How does an antibody grip a surface where acidic side chains sit among alanines, prolines and aromatic rings? This site on the tail terminator of a Caudoviricetes phage poses that problem: covering nonpolar groups is usually favorable, but taking water away from nearby charges is costly unless they find new partners.

The target sequence is: MTVQIIVPNDAEQAVIDELEARGYADAATIIPETKPQLFFRVLSVGGTQRDLVTDTPTMTIETFATLESTASQTANLVVGLLQAAARSGRMGGVPCYGLQVVSLPQNYPLPSVPTHKRYITTIAPALRRAVVNL

The starting antibody Fv is: VH: QVQLVQSGAEVKKPGASVKVSCKASGYTPDFSRTNWMRQAPGQGLEWMGWIRLLDGRTTYADKFQGRVTFTLDTSISTAYMELSRLRSDDTAVYYCARNNGGDGSGKLEYWGQGTLVTVSS VL: DVVMTQSPLSLPVTLGQPASISCRSSQSLVNVNGNNFLHWYLQKPGQSPQLLIYLASNRYSGVPDRFSGSGSGTDFTLKISRVEAEDVGVYYCMQYFGLRYTFGQGTKLEIK

HC and LC mark the binder's heavy and light chains, and numbering runs sequentially along each chain. Every structure and binding effect here is computed, with none measured.

Should we consider HC Phe31Arg a downgrade from the starting design? Yes, a large predicted downgrade. In CDR-H1, the phenylalanine nestles against target Asp26, Ala27, Ala28, Pro32, Pro36 and Phe39. The arginine candidate has no reliable modelled pose, but a charged group plausibly suits this largely nonpolar patch poorly, even with an aspartate nearby.

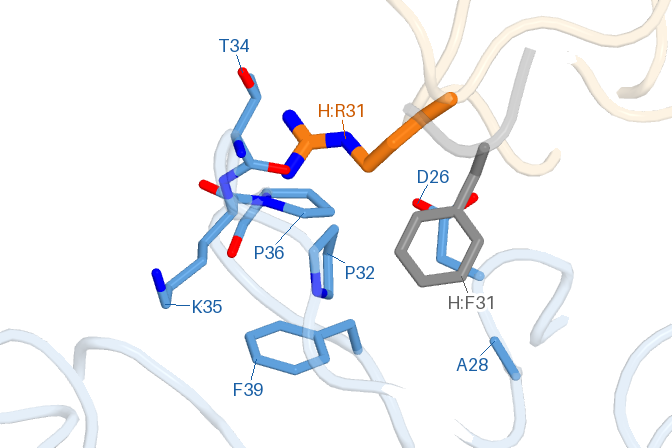
HC Phe31Arg is overlaid on the earlier pose near target Asp26, Pro32 and Phe39, with the old side chain gray, the new one orange and target residues blue. Throughout, dashed lines are the polar contacts of just the one model drawn; the description keeps to bonds found in a majority of the models.

Would HC Phe31Lys make a stronger or a weaker candidate? Much weaker than the start, the prediction suggests. Its placement on the target is uncertain too. Lysine has a stretch of hydrocarbon, but a flexible chain with a charged tip is probably a poor substitute for a flat ring.

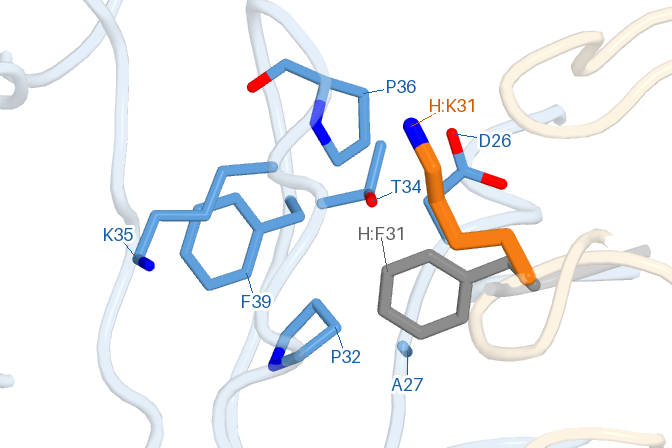
HC Phe31Lys is overlaid on the earlier pose beside target Asp26, Pro36 and Phe39.

Does pairing HC Phe31His with HC Gly101Tyr compromise binding? Yes, predicted binding suffers badly. Histidine offers a smaller, more polar ring, while tyrosine adds bulk to a CDR-H3 position that only grazed target Asp26. No dependable pose emerges, and the two effects cannot be separated.

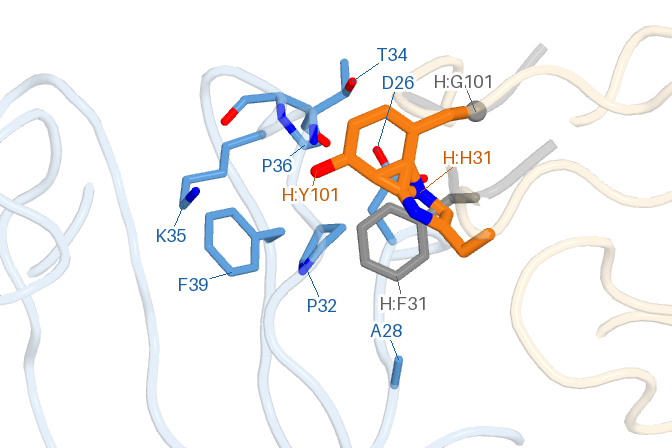
HC Phe31His and HC Gly101Tyr are overlaid on the earlier pose near target Asp26, Pro32 and Pro36.

Should a candidate with HC Phe31Arg and LC Phe37Tyr bind worse than the start? Yes, it is expected to bind far worse. The LC edit adds a hydroxyl to a ring that rested on target Gly23, though the new contacts cannot be trusted. The arginine alone already carries a large penalty, so we learn little about the tyrosine.

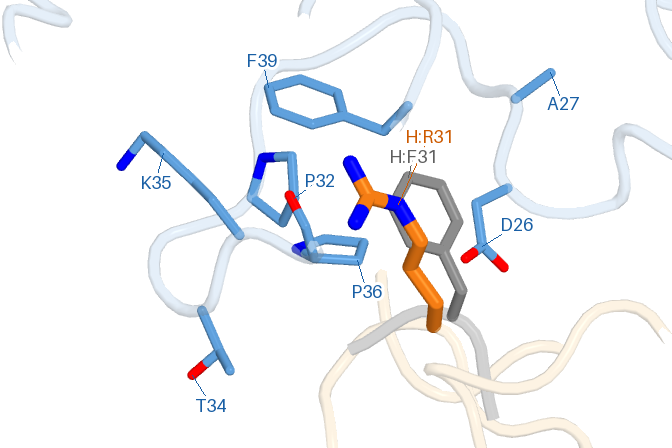
HC Phe31Arg is overlaid on the earlier pose among target Ala27, Pro32 and Phe39.

Does LC Phe37Gly bind more tightly than the start? Yes, far more tightly by prediction. Glycine gives up the contact with target Gly23 and makes no lasting one of its own. Elsewhere, LC Val32 gains packing on target Arg22 and Tyr24, and HC Arg57 on target Gln13. Lost are the HC Arg57 salt bridge to target Asp10, the HC Arg52 contact with target Ala28, and the LC Asn31 hydrogen bond to the backbone of target Arg22. Removing the ring may let CDR-L1 settle more comfortably, and this becomes the best design so far.

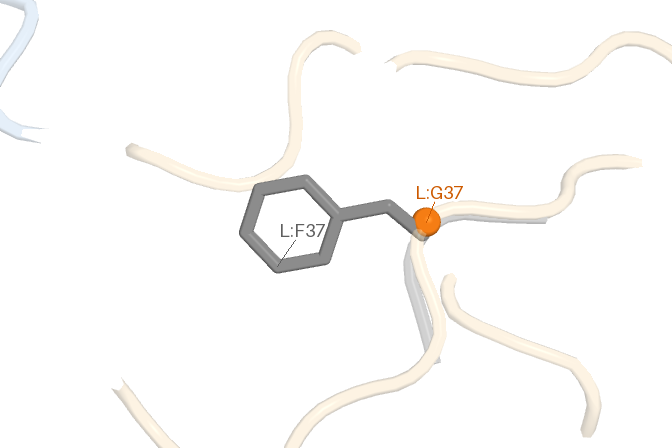
LC Phe37Gly is shown with the old binder laid onto the new pose and no target residue close enough to draw.

Is adding LC Gly98Trp a step down from the best design so far? Yes, a step down in predicted binding. The CDR-L3 glycine skimmed target Glu20 and Ala21, whereas tryptophan leans on target Arg22. HC Arg52 gains a hydrogen bond to the backbone of target Ala25, but HC Arg57 loses its packing on target Gln13. These contacts do not clearly explain the decline; perhaps the loop needs glycine's flexibility.

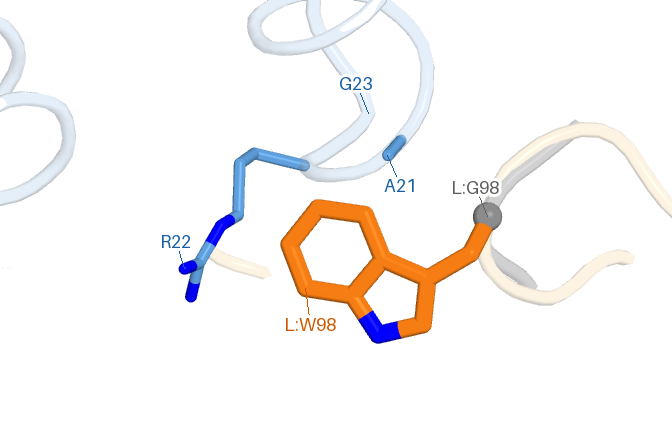
LC Gly98Trp appears beside target Ala21, Arg22 and Gly23, with the old binder laid onto the new pose.

Would HC Phe31Leu with HC Arg52Leu be stronger or weaker? Much weaker, as modelled. HC Leu31 still reaches target Asp26, Pro32 and Pro36, but misses Ala27, Ala28 and Phe39. HC Leu52 merely brushes target Ala28 and cannot supply arginine's hydrogen bond to the backbone of target Ala27. Either loss could matter, and new CDR-H1 contacts with target Pro32 and Thr34 apparently fail to compensate.

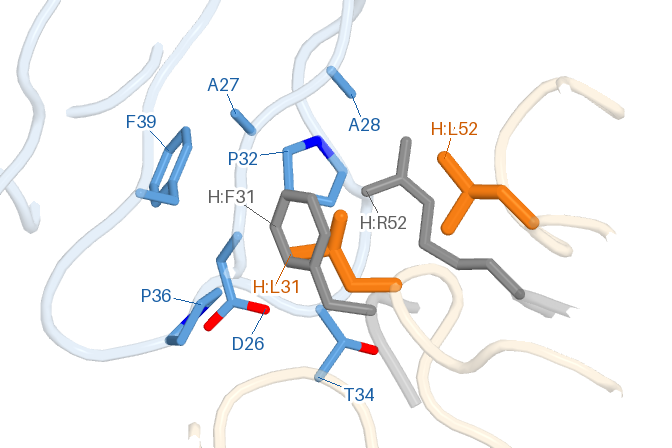
HC Phe31Leu and HC Arg52Leu are shown with target Ala27, Ala28, Pro32 and Phe39.

Do LC Tyr96Phe and LC Leu99Ala together compromise binding? They don't; they are predicted to strengthen it. Without its hydroxyl, the ring at LC 96 goes from grazing target Ala25 to packing against it, while the smaller LC Ala99 stays on target Glu20. HC Arg33 gains a salt bridge to target Asp26 as the HC Gly102 backbone loses its hydrogen bond there. LC Phe97 meets target Gly23, and LC Val32 leaves target Arg22. A trimmer CDR-L3 may fit more closely, though neither edit can claim the credit alone. Both carry forward.

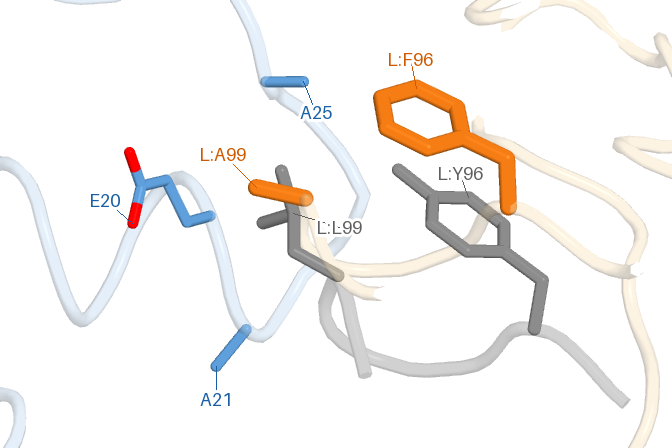
LC Tyr96Phe and LC Leu99Ala are shown with target Glu20, Ala21 and Ala25.

Should LC Val32Leu bind worse than the best design so far? No, it is expected to bind about the same. Leucine keeps valine's contact with target Tyr24 and adds target Arg22, but LC Phe97 loses target Gly23. That looks like an even trade, and valine stays.

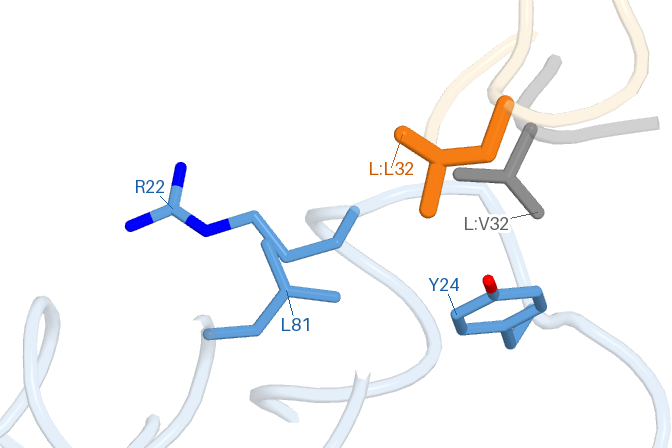
LC Val32Leu appears with target Arg22, Tyr24 and Leu81.

Does combining HC Asp30Leu and HC Phe31Leu tighten binding? No, computed binding is far looser. The aspartate lay against target Thr34, next to the phenylalanine in its nonpolar patch, and the double leucine candidate cannot be placed reliably. Both candidates with HC Leu31 fare poorly, hinting that hydrophobicity alone is insufficient there, although each carries a second edit.

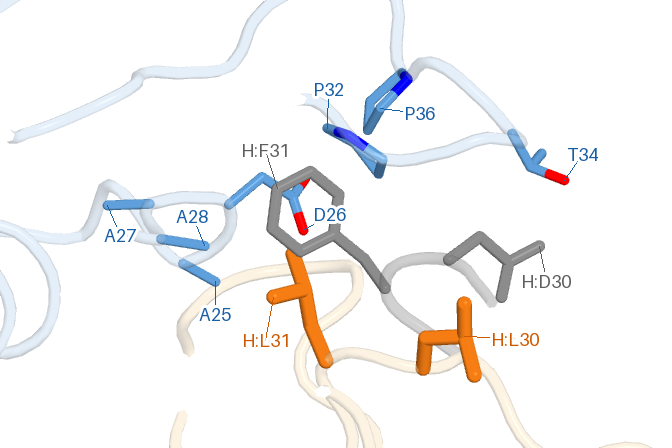
HC Asp30Leu and HC Phe31Leu are shown near target Asp26, Pro32, Thr34 and Pro36.

Should HC Thr28Asn with HC Asp30His count as a downgrade? Yes, a severe one in the prediction. The threonine lightly touched target Glu33 and Thr34, and the aspartate packed on the latter. With no trustworthy new pose, the cause is unclear, but CDR-H1 seems sensitive even when its phenylalanine remains.

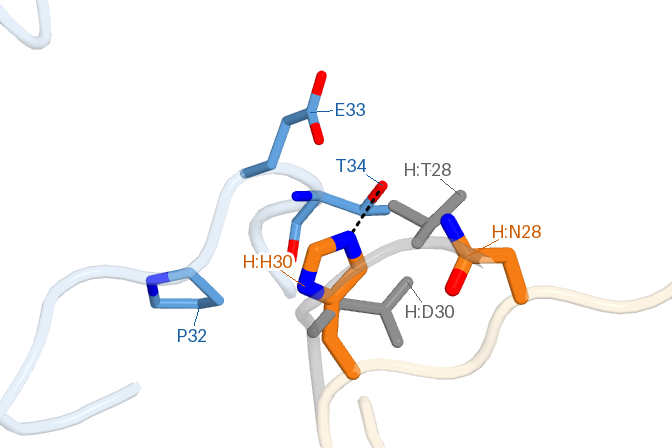
HC Thr28Asn and HC Asp30His appear beside target Pro32, Glu33 and Thr34.

Would HC Asp55Gly plus HC Arg57Lys give a stronger or a weaker candidate? Far weaker, it seems from the model. In CDR-H2, arginine packed on target Gln13 and formed salt bridges with Asp17 and Glu20. Lysine pairs with target Asp10 and Glu12 instead, and the pose shifts, with HC 55 brushing target Ile30 rather than Ala28. HC Arg52 gains a salt bridge to target Glu20 and HC Gly102 regains its hydrogen bond, but HC Asp30, HC Arg33 and LC Phe96 lose their holds on target Thr34, Asp26 and Ala25, respectively. Arginine's broad charged group may help position the binder, though the glycine could also loosen the loop.

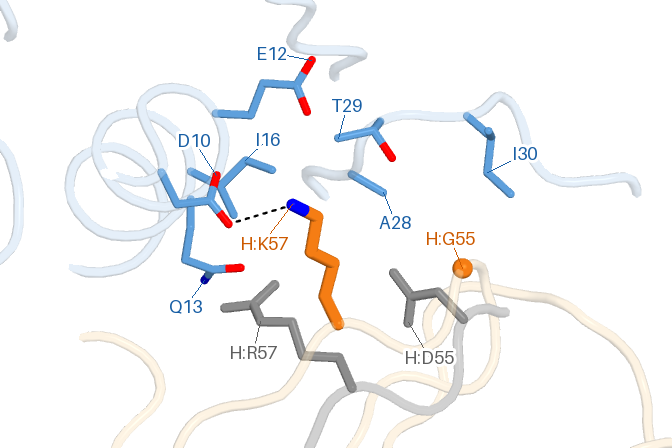
HC Asp55Gly and HC Arg57Lys are shown with target Asp10, Glu12, Gln13 and Ile30.

Is binding compromised by HC Phe31Lys together with HC Gly102His? Yes, heavily, according to the prediction. The glycine skirted target Thr34 through Gln37, and where histidine would sit is unresolved because the pose is uncertain. The lysine, damaging on its own, could account for the result.

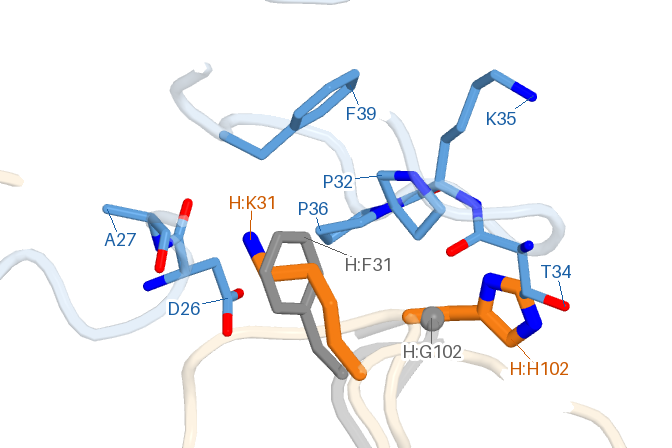
HC Phe31Lys and HC Gly102His are overlaid on the earlier pose near target Thr34, Lys35, Pro36 and Phe39.

Should HC Gly56Arg with LC Val32Trp bind worse than the best design so far? No, it is predicted to bind better. Where valine packed only on target Tyr24, the broad indole also reaches target Gln37, Leu38 and Thr70, and LC Phe97 picks up target Arg22. HC 56 makes no persistent target contact before or after. Tryptophan is therefore the likelier contributor, though added positive charge could help near an acidic surface. Both edits are kept.

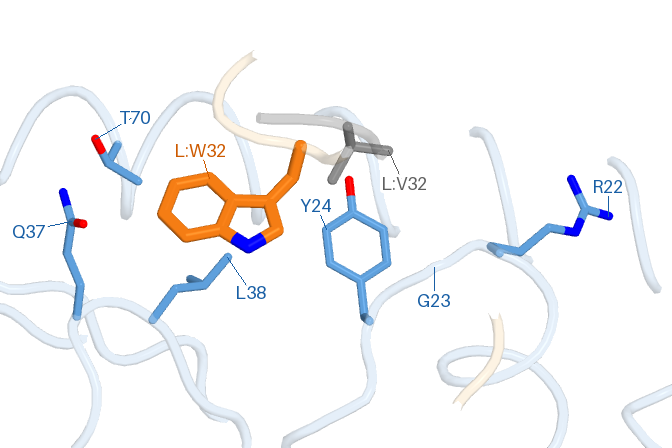
LC Val32Trp is shown among target Tyr24, Gln37, Leu38 and Thr70.

Does adding HC Gly102Val and LC Phe96Ile make binding tighter? No, modelled binding is about as tight. Valine turns a glancing contact into packing on target Thr34 and Lys35, while LC 96 moves from target Ala25 to Tyr24. LC Trp32 adds target Leu19 and Gly23, and HC Arg33 switches its salt bridge from target Asp26 to Glu20. However, HC Pro29 loses its backbone hydrogen bond to target Glu33, and HC Asp30 leaves target Thr34. Gains and losses appear to cancel, and neither edit is kept.

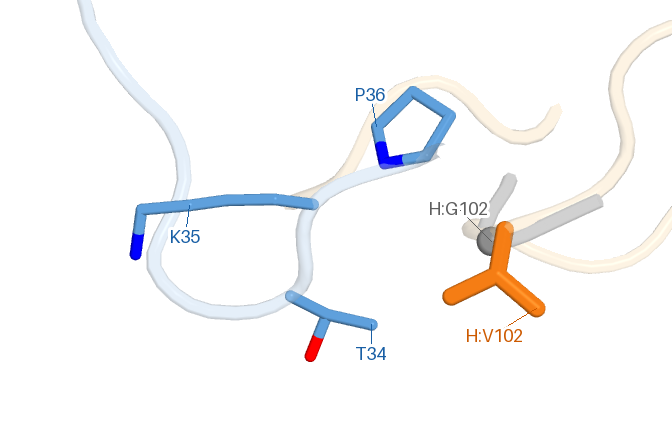
HC Gly102Val appears beside target Thr34, Lys35 and Pro36.

The best design overall carries HC Gly56Arg, LC Val32Trp, LC Phe37Gly, LC Tyr96Phe and LC Leu99Ala. It ranks far above the start in predicted binding, with a confidently modelled interface.

Its sequence is: VH: QVQLVQSGAEVKKPGASVKVSCKASGYTPDFSRTNWMRQAPGQGLEWMGWIRLLDRRTTYADKFQGRVTFTLDTSISTAYMELSRLRSDDTAVYYCARNNGGDGSGKLEYWGQGTLVTVSS VL: DVVMTQSPLSLPVTLGQPASISCRSSQSLVNWNGNNGLHWYLQKPGQSPQLLIYLASNRYSGVPDRFSGSGSGTDFTLKISRVEAEDVGVYYCMQFFGARYTFGQGTKLEIK

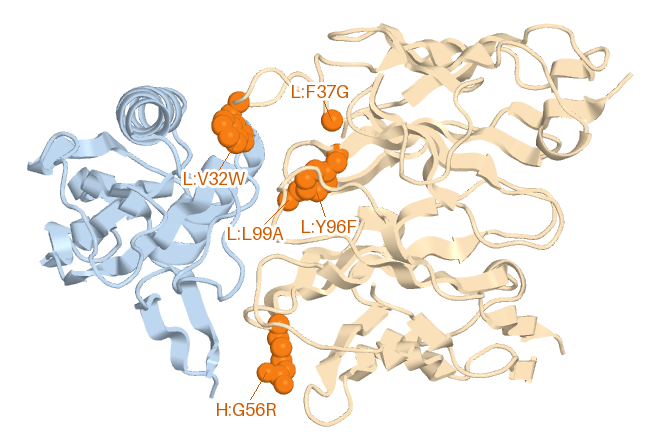
The whole final complex shows the target in pale blue, the binder in pale orange and side chains that differ from the start as orange spheres.

So what does this target want? On the heavy chain, the predictions favor phenylalanine at HC 31 against the target's alanines, prolines and Phe39, with HC Leu54 covering target Ile30 and Pro32. Polar partners surround that packing. HC Pro29 and HC Asp30 hydrogen bond to target Glu33 and Thr34, HC Arg52 to the backbone of target Ala27, while HC Arg33 pairs with target Asp26 and HC Arg57 with target Asp17 and Glu20.

On the light chain, they favor selectively placed bulk: glycine at LC 37 and LC 98 and, on the evidence of paired edits, alanine at LC 99, phenylalanine at LC 96 against target Ala25, and tryptophan at LC 32 against target Tyr24 and Leu38. They argue against positive charge at HC 31 and large rings at LC 37 or LC 98. They also suggest caution in changing HC 28, HC 30 or the CDR-H2 arginines at HC 52 and HC 57, since every paired edit involving them ranks far lower.